Shaping a minibinder for a CBS domain protein

The starting design is a 74-residue minibinder that lays its first helix across a largely hydrophobic, helical face of its target, a CBS domain-containing protein from the TACK group. All structures and binding effects here are computed, and none was measured.

Target: MLRIIDIAVREVKTIEEEETVMKAADIMSQYNIGCLVVTKDGKPTGIITERDLLKRVIVPCLDPRTTKVSKVMSKPLIYGDPDMDLVYAAKFMINHNIKRLPIIDNGKLVGIVTFTDILRTLPEVVKNLEDLLVIGKLHPRFKKLLRR

Starting design: MDEPILLTADSLAIILFLLRNAPDVPPLPVEVVDMGDDSIAVRVFQDDGSSVLLATDQATDDLRAVVERYERRQ

Computed backbone of the complex, before any changes:
């Protein structure tokens, strides 16, 4: 049985709560990533995404140079433990409407998984997507979900 | 032509979540065709005007929530 830690990306980019959203955007741009795990004194407390920046900084015209990450981040942090089963994790992420799941072990951030990473390991889901691409003629742009 | 692709409730929930949330791809419109006690069927419309009918005969509350969320966000 595969666990979420077995497929996790282990180097997760973080930002402290008291940093500015400009700094968050700089990190996202520099590493070409769409989210950061937010920390307070090194401990995970939330997540900030590109969507959070659009909805909570740009739309209300907040100044990114002075607005703190803690003001606009998604909290509390929704996370999984390392031993979480992949099928359970997929359902957990669906129920929480999240696409990325940080992994916390004894209070420490040890990795992150995406929903697409999980689905690529589920044989029934992979087969159903293949059938949709071939038999159901689902648009080929969805083929990339199987190959990454 | 209208023959459904039969899926488990979990697979249908996962696929709908993917179709709604795939990065860099606009979500495809869906139409709820059947929302019964044990069955759910949804039609997924594609950019070329075609559609695919997806169904399960083992619906779950988790799947209902996914379908409702998808429909609301349209």
């Amino acid at each position: 049985m595969l666990r979420i830690i077995d497929i996790a990306v282990r180097e997760v980019k973080t930002i402290e709560e008291e940093e500015t959203v400009m700094k968050a955007a700089d990190i996202m741009s520099q590493y070409n990533i769409g989210c950061l795990v937010v920390t307070k004194d090194g401990k995970p407390t939330g997540i900030i995404t590109e969507r959070d920046l659009l909805k909570r900084v740009i739309v209300p015209c907040l100044d990114p140079r002075t607005t703190k990450v803690s003001k606009v981040m998604s909290k509390p942090l929704i996370y999984g433990d390392p031993d979480m089963d992949l099928v359970y994790a997929a359902k957990f992420m669906i129920n929480h409407n999240i696409k990325r799941l940080p992994i916390i072990d004894n209070g420490k951030l040890v990795g992150i998984v995406t929903f697409t990473d999980i689905l690529r390991t589920l044989p029934e889901v992979v087969k159903n997507l293949e059938d949709l691409l071939v038999i159901g003629k689902l648009h080929p742009r969805f083929k990339k979900l199987l190959r990454r | 032509m209208d023959e459904p692709i039969l899926l488990t409730a979990d697979s249908l929930a996962i696929i709908l979540f993917l179709l709604r949330n795939a990065p860099d791809v606009p979500p495809l419109p869906v139409e709820v065709v059947d929302m019964g006690d044990d069955s759910i069927a949804v039609r997924v419309f594609q950019d070329d005007g075609s559609s695919v009918l997806l169904a399960t005969d083992q619906a779950t509350d988790d799947l209902r929530a996914v379908v409702e969320r998808y429909e609301r966000r349209q």

The binder's I14, I15, F17, L18 and L19 cover a target surface that includes I94, F115, L119, V125, L132 and F142. Around them, binder D10 and D47 form salt bridges with target K91 and R141. Substitutions always name binder residues, and each mutant is made from, and compared with, the best design so far.

What do P23R, D62N and R73Y do? P23 and D62 graze target K144 and N95, while R73 sits near target R51.

Result: Predicted binding is reduced. Y73 removes one pairing of positive charges, but R23 creates another with target R100, a possible cause.

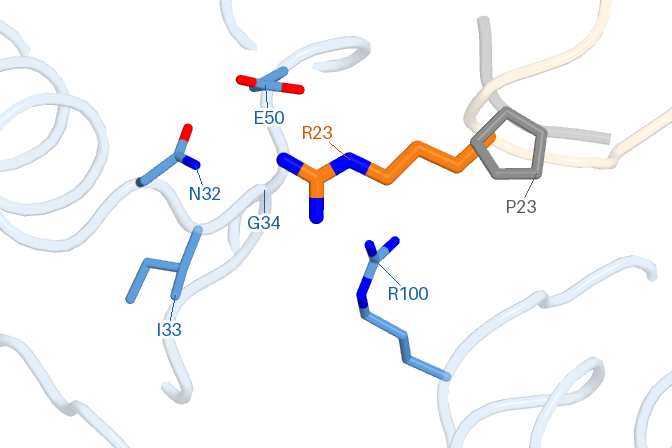
P23R near target E50 and R100, with the old side chain gray, the new one orange and target residues blue. Throughout, dashed lines are the polar contacts of just the one model drawn; only those that persist from model to model count as bonds in the text.

How do I14L and L19A fare? I14 rests against target F115 and V125, and L19 against F142.

Result: The mutant is far less likely to bind, by the model, which finds no reliable placement for it. Reshaping one hydrophobic side chain and shortening another may spoil the helix's fit.

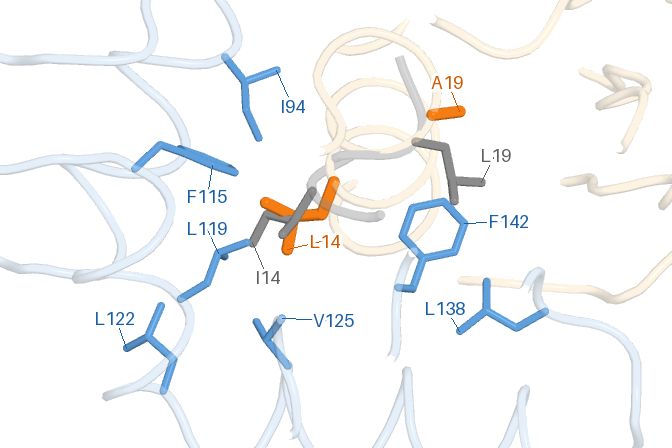
I14L and L19A with target F115, V125 and F142.

What follows from I5K, F17L, P23Q and P26A? I5 contacts target L132, F17 spans target I94, N97, K99 and F115, and the prolines skim target K144 and R141.

Result: Predicted binding is essentially unchanged, and the starting design stays. The binder shifts, with L17 against target K91 and I94 and K5 forming a salt bridge to target D131. New contacts seem to offset lost ones.

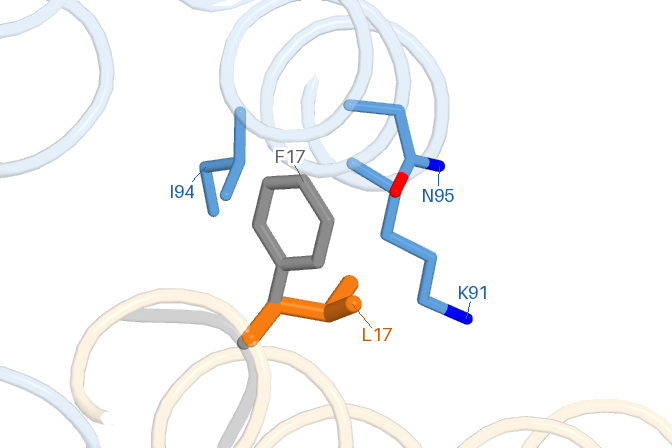
F17L with target K91, I94 and N95, the old binder overlaid on the new pose.

What about S11E and Q46E? S11 hydrogen-bonds to target N128, and Q46 to the backbone of target K137 and H139.

Result: Computed binding drops sharply, leaving no dependable structure. Glutamate cannot donate hydrogen bonds as glutamine does, and at position 11 it may be repelled by target E124.

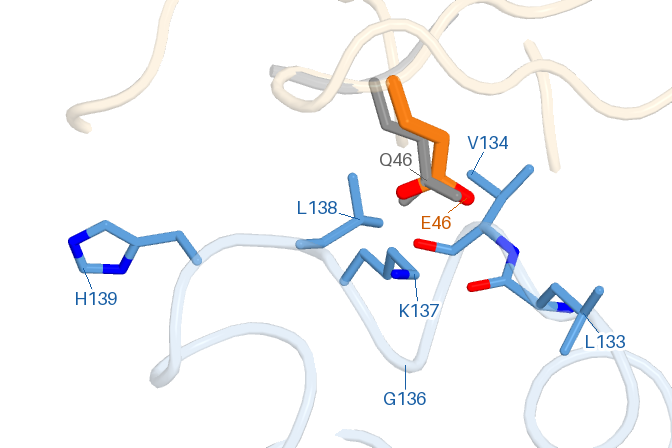
Q46E beside target K137, L138 and H139.

What happens with D10Y and D47Q, at the aspartates paired with target K91 and R141?

Result: The calculation strongly disfavors the pair and cannot settle on a pose. Neither replacement can form a salt bridge, though their separate effects are unknown.

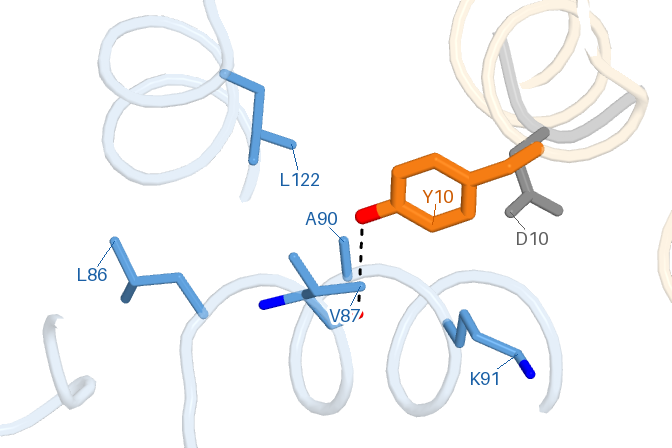
D10Y near target V87, A90 and K91.

How do S11A, V52A, V66D and R69A perform? S11 bonds to target N128, V52 meets G136, V66 grazes I94, and R69 bonds to that residue's backbone.

Result: The mutant is predicted to bind much worse, with its position uncertain. The alanines remove hydrogen-bonding groups and bulk, while D66 may bring a charge against a hydrophobic spot.

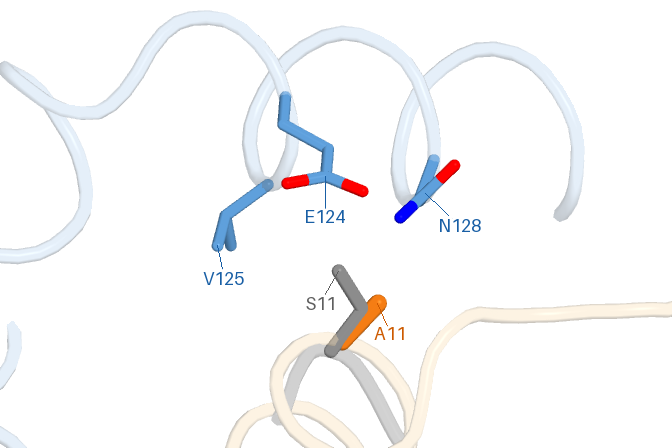
S11A near target E124, V125 and N128, overlaid on the earlier pose.

What comes of L7I, D47H and D62S? L7 leans on target N128, D47 pairs with R141, and D62 brushes N95.

Result: Computed binding goes down. S62 gains a hydrogen bond to target N95 and H47 meets H139, but the salt bridge goes and the binder loses its hold on target L132. The losses apparently outweigh the gains.

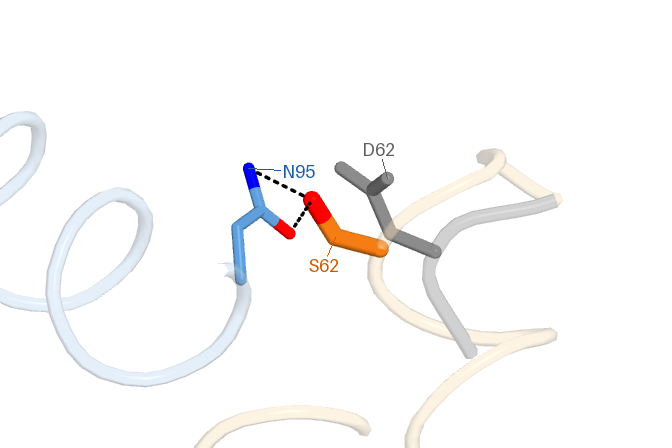
D62S beside target N95.

What is the effect of S11D, N21H and P26R? S11 bonds to target N128, N21 lies against K99, and P26 skims R141.

Result: Predicted binding is greatly reduced, and no pose is trustworthy. D11 near target E124 and R26 near target R141 could each bring like charges together.

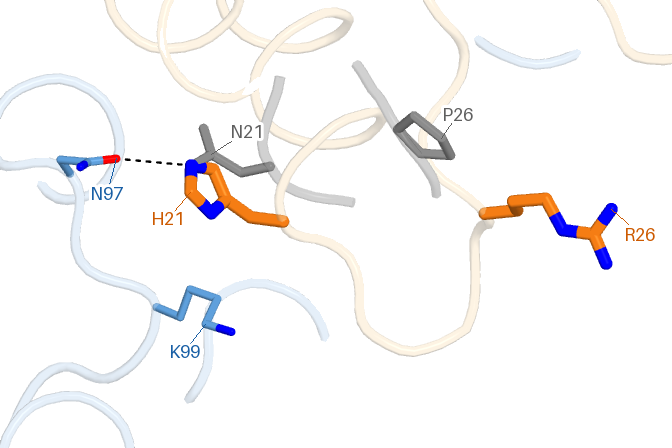
N21H and P26R, with target N97 and K99.

What do S11T and L18Q do? S11 has its bond to target N128, and L18 sits against target F115 and L119.

Result: This mutant is predicted to bind better, and both substitutions are carried forward. T11 contacts target V125. Q18 keeps leucine's contacts and adds hydrogen bonds to target T116 and the L145 backbone. Both side chains combine a nonpolar portion with a polar group, which probably suits this mixed surface.

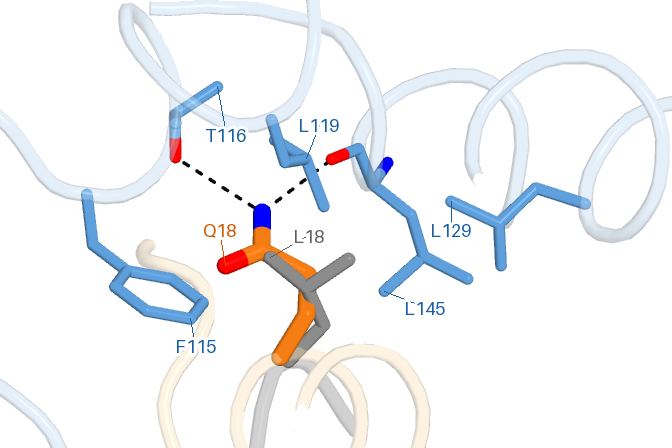
L18Q among target F115, T116, L119 and L145.

How do A22P and P23D fare? A22 rests on target L145, and P23 grazes target T116.

Result: The calculation disfavors them. P22 reaches target F142, but D23 finds no steady partner, and Q18 and L19 lose interactions with target L145. Moving the proline may rearrange this loop.

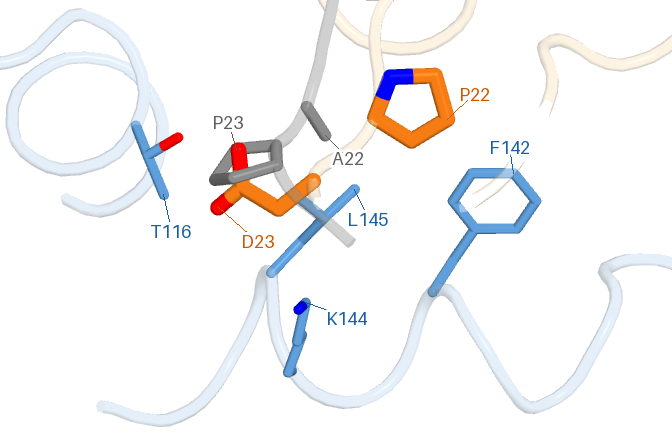
A22P and P23D near target T116, F142 and L145.

What about L7Q, D10Y, L19W and Q46W? The old residues contact target N128, K91, L145 and L138, respectively.

Result: Binding is far less likely, by the model, and no credible arrangement emerges. The salt bridge to target K91 is again removed, and three large aromatic rings may crowd the interface.

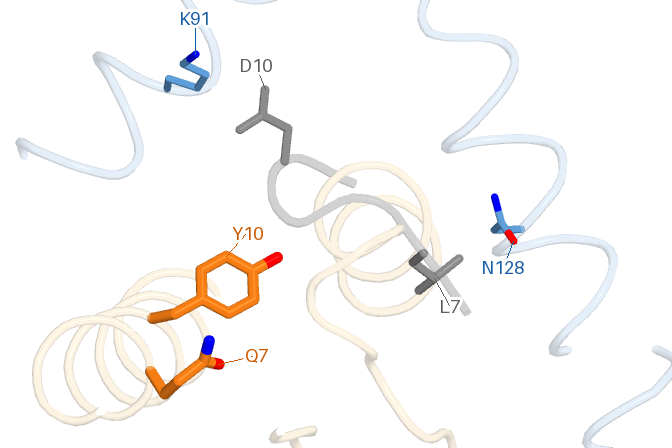
D10Y and L7Q with target K91 and N128, overlaid on the earlier pose.

What follows from L7V, F17S, N21D and D62E? L7 touches target N128, F17 covers I94, N97 and F115, N21 meets K99, and D62 skims K91 and N95.

Result: Computed binding falls steeply, with the pose unresolved. Leucine was tolerated at position 17 in another mutant, so serine may be too small and polar there, although the other substitutions could contribute.

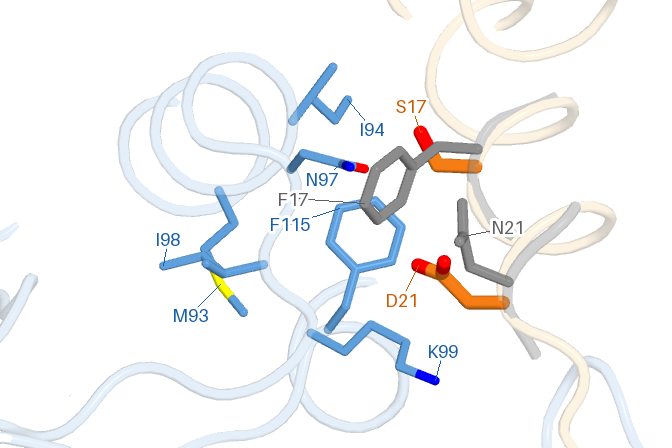
F17S and N21D near target I94, K99 and F115, overlaid on the earlier pose.

What happens with P23D, D34E and D47P? P23 grazes target T116, D34 has no steady target contact, and D47 pairs with target R141.

Result: Predicted binding is improved, and all three are kept. D23 now forms salt bridges with target K99 and R100, plausibly suiting that positive patch. P47 trades a salt bridge for contact with target F142, while E34 stays out of the interface.

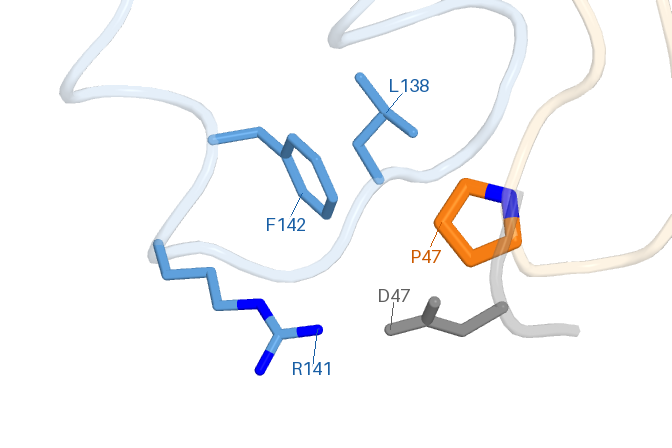
D47P near target L138, R141 and F142.

How do T8S, A22P, V25G and R73E perform? T8 and A22 brush target E124 and L145, V25 contacts target F142, K144 and L145, and R73 lies near target R51.

Result: Computed binding goes up, and this becomes the best design so far. P22 settles against target F142 as G25 gives up valine's contacts, and E73 removes a likely charge repulsion. Q18 loses its hydrogen bonds, so those appear dispensable. A22P and P23D, disfavored together earlier, now coexist, suggesting that their surroundings matter.

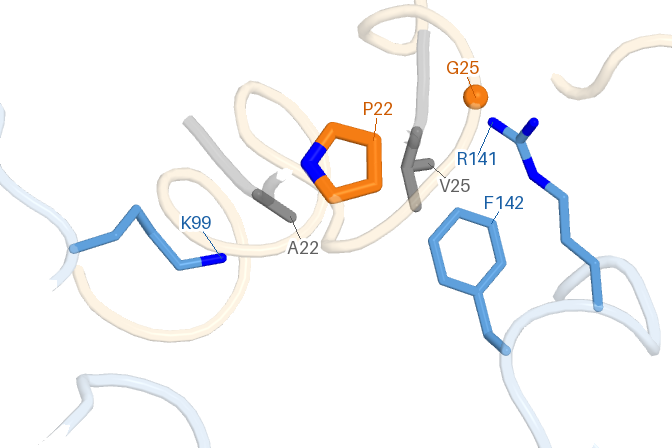
V25G and A22P near target R141 and F142, the old binder overlaid on the new pose.

What comes of T11V and Q18L? T11 hydrogen-bonds to target E124 and touches V125, while Q18 lies against target L119 and L145.

Result: The mutant is predicted to bind worse. Both replacements sit against the target, with L18 adding target F115, but valine cannot make threonine's side-chain hydrogen bond. Extra hydrophobic contact seems not to compensate for the lost polar groups.

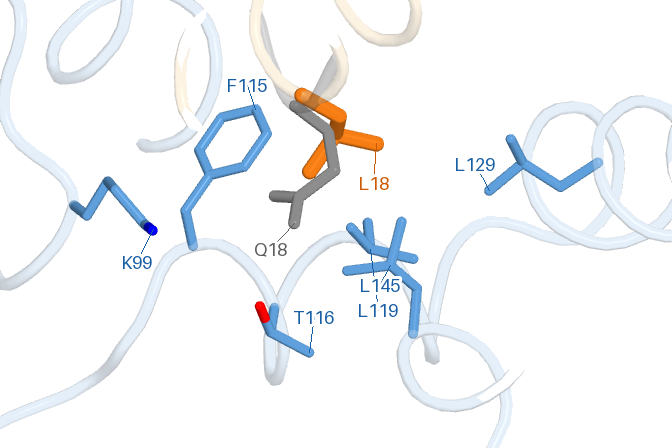
Q18L among target F115, T116, L119 and L145.

What is the effect of A13G, Q18E, L28G and E73Y? A13 and E73 skim target I94 and N97, Q18 contacts L119 and L145, and L28 covers F142.

Result: The calculation heavily disfavors this set, even though E18 gains a salt bridge to target K99 and a hydrogen bond to T116. G28 loses contact with target F142, G13 may loosen the helix, and E18 may pay for carrying a charge among hydrophobic residues.

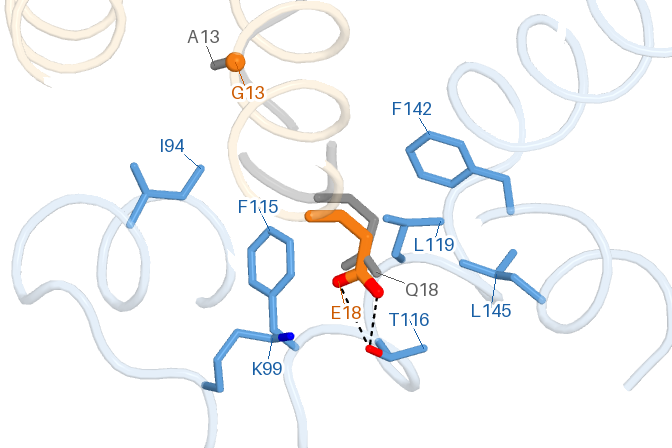
Q18E and A13G with target I94, K99, F115 and T116.

What do T11A, A13L, P26E and P47D do? T11 bonds to target E124, A13 grazes I94, P26 makes a backbone hydrogen bond to R141, and P47 rests on H139.

Result: Predicted binding is reduced. L13 contacts target I94, and E26 and D47 pair with target R51 and R141. These gains may not repay the hydrogen bonds lost from position 11 to target E124 and from N21 to target K99.

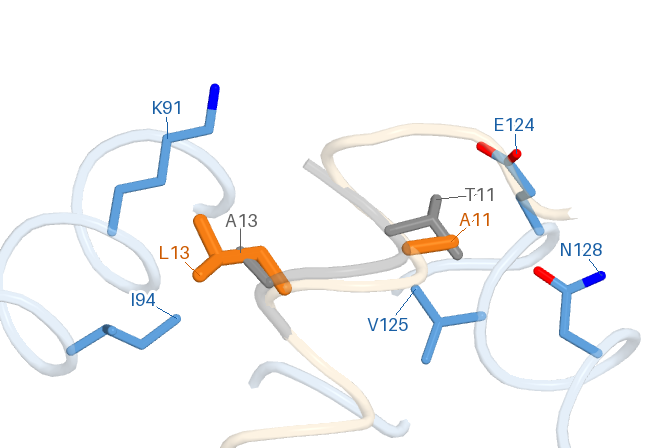
T11A and A13L near target I94, E124 and V125.

How do T11S, A13L and Q18H fare? T11 engages target E124 and V125, A13 skims I94, and Q18 touches L119 and L145.

Result: The mutant is less likely to bind, by the model. H18 keeps glutamine's contacts, and S11 bonds to target E124 and N128 but loses V125. Threonine's methyl group may matter. So may crowding by L13, since binder F17 loses target I98 in both mutants carrying it.

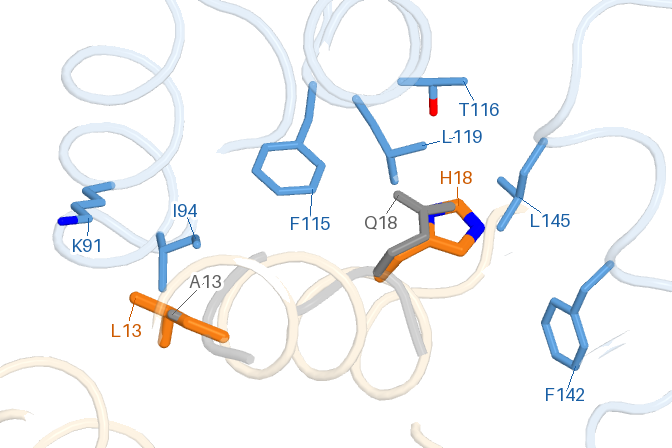
Q18H and A13L with target I94, L119 and L145.

The best design overall carries T8S, S11T, L18Q, A22P, P23D, V25G, D34E, D47P and R73E. It is predicted to bind far better than the start, with a confidently modelled interface.

Final design: MDEPILLSADTLAIILFQLRNPDDGPPLPVEVVEMGDDSIAVRVFQPDGSSVLLATDQATDDLRAVVERYEREQ

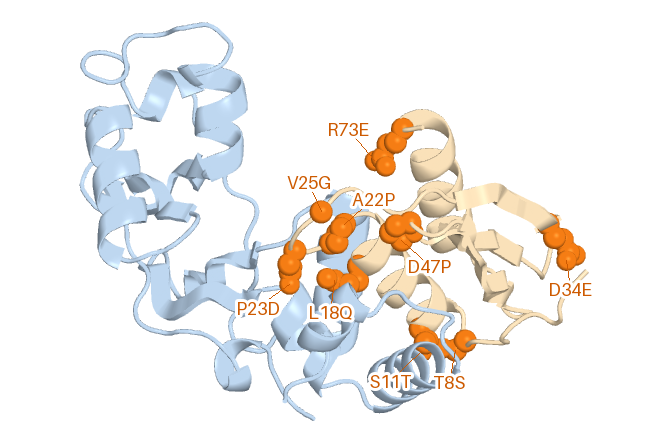
The final complex, with the target pale blue, the binder pale orange and the changed side chains as orange spheres.

Because substitutions came in groups, no single one can take the credit. The predictions favor a hydrophobic center, with binder I14, I15, F17 and L19 covering target I94, F115, L119, V125, L129 and F142, and P22 and L28 also against F142. At binder position 11 they favor threonine, offering a hydroxyl to target E124 and a methyl toward V125. At position 18 they favor neutral glutamine beside target L119 and L145.

Around the rim, the favored design sets acidic D10, D23 and D24 against target K91, K99 and K144, while binder N21, Q46 and R69 make hydrogen bonds involving backbone groups. The predictions argue against mutants with acids at 11, 18 or 46, tyrosine at 10, arginine at 23, or very small residues at 17, 19 or 28. An added salt bridge does not by itself ensure better predicted binding.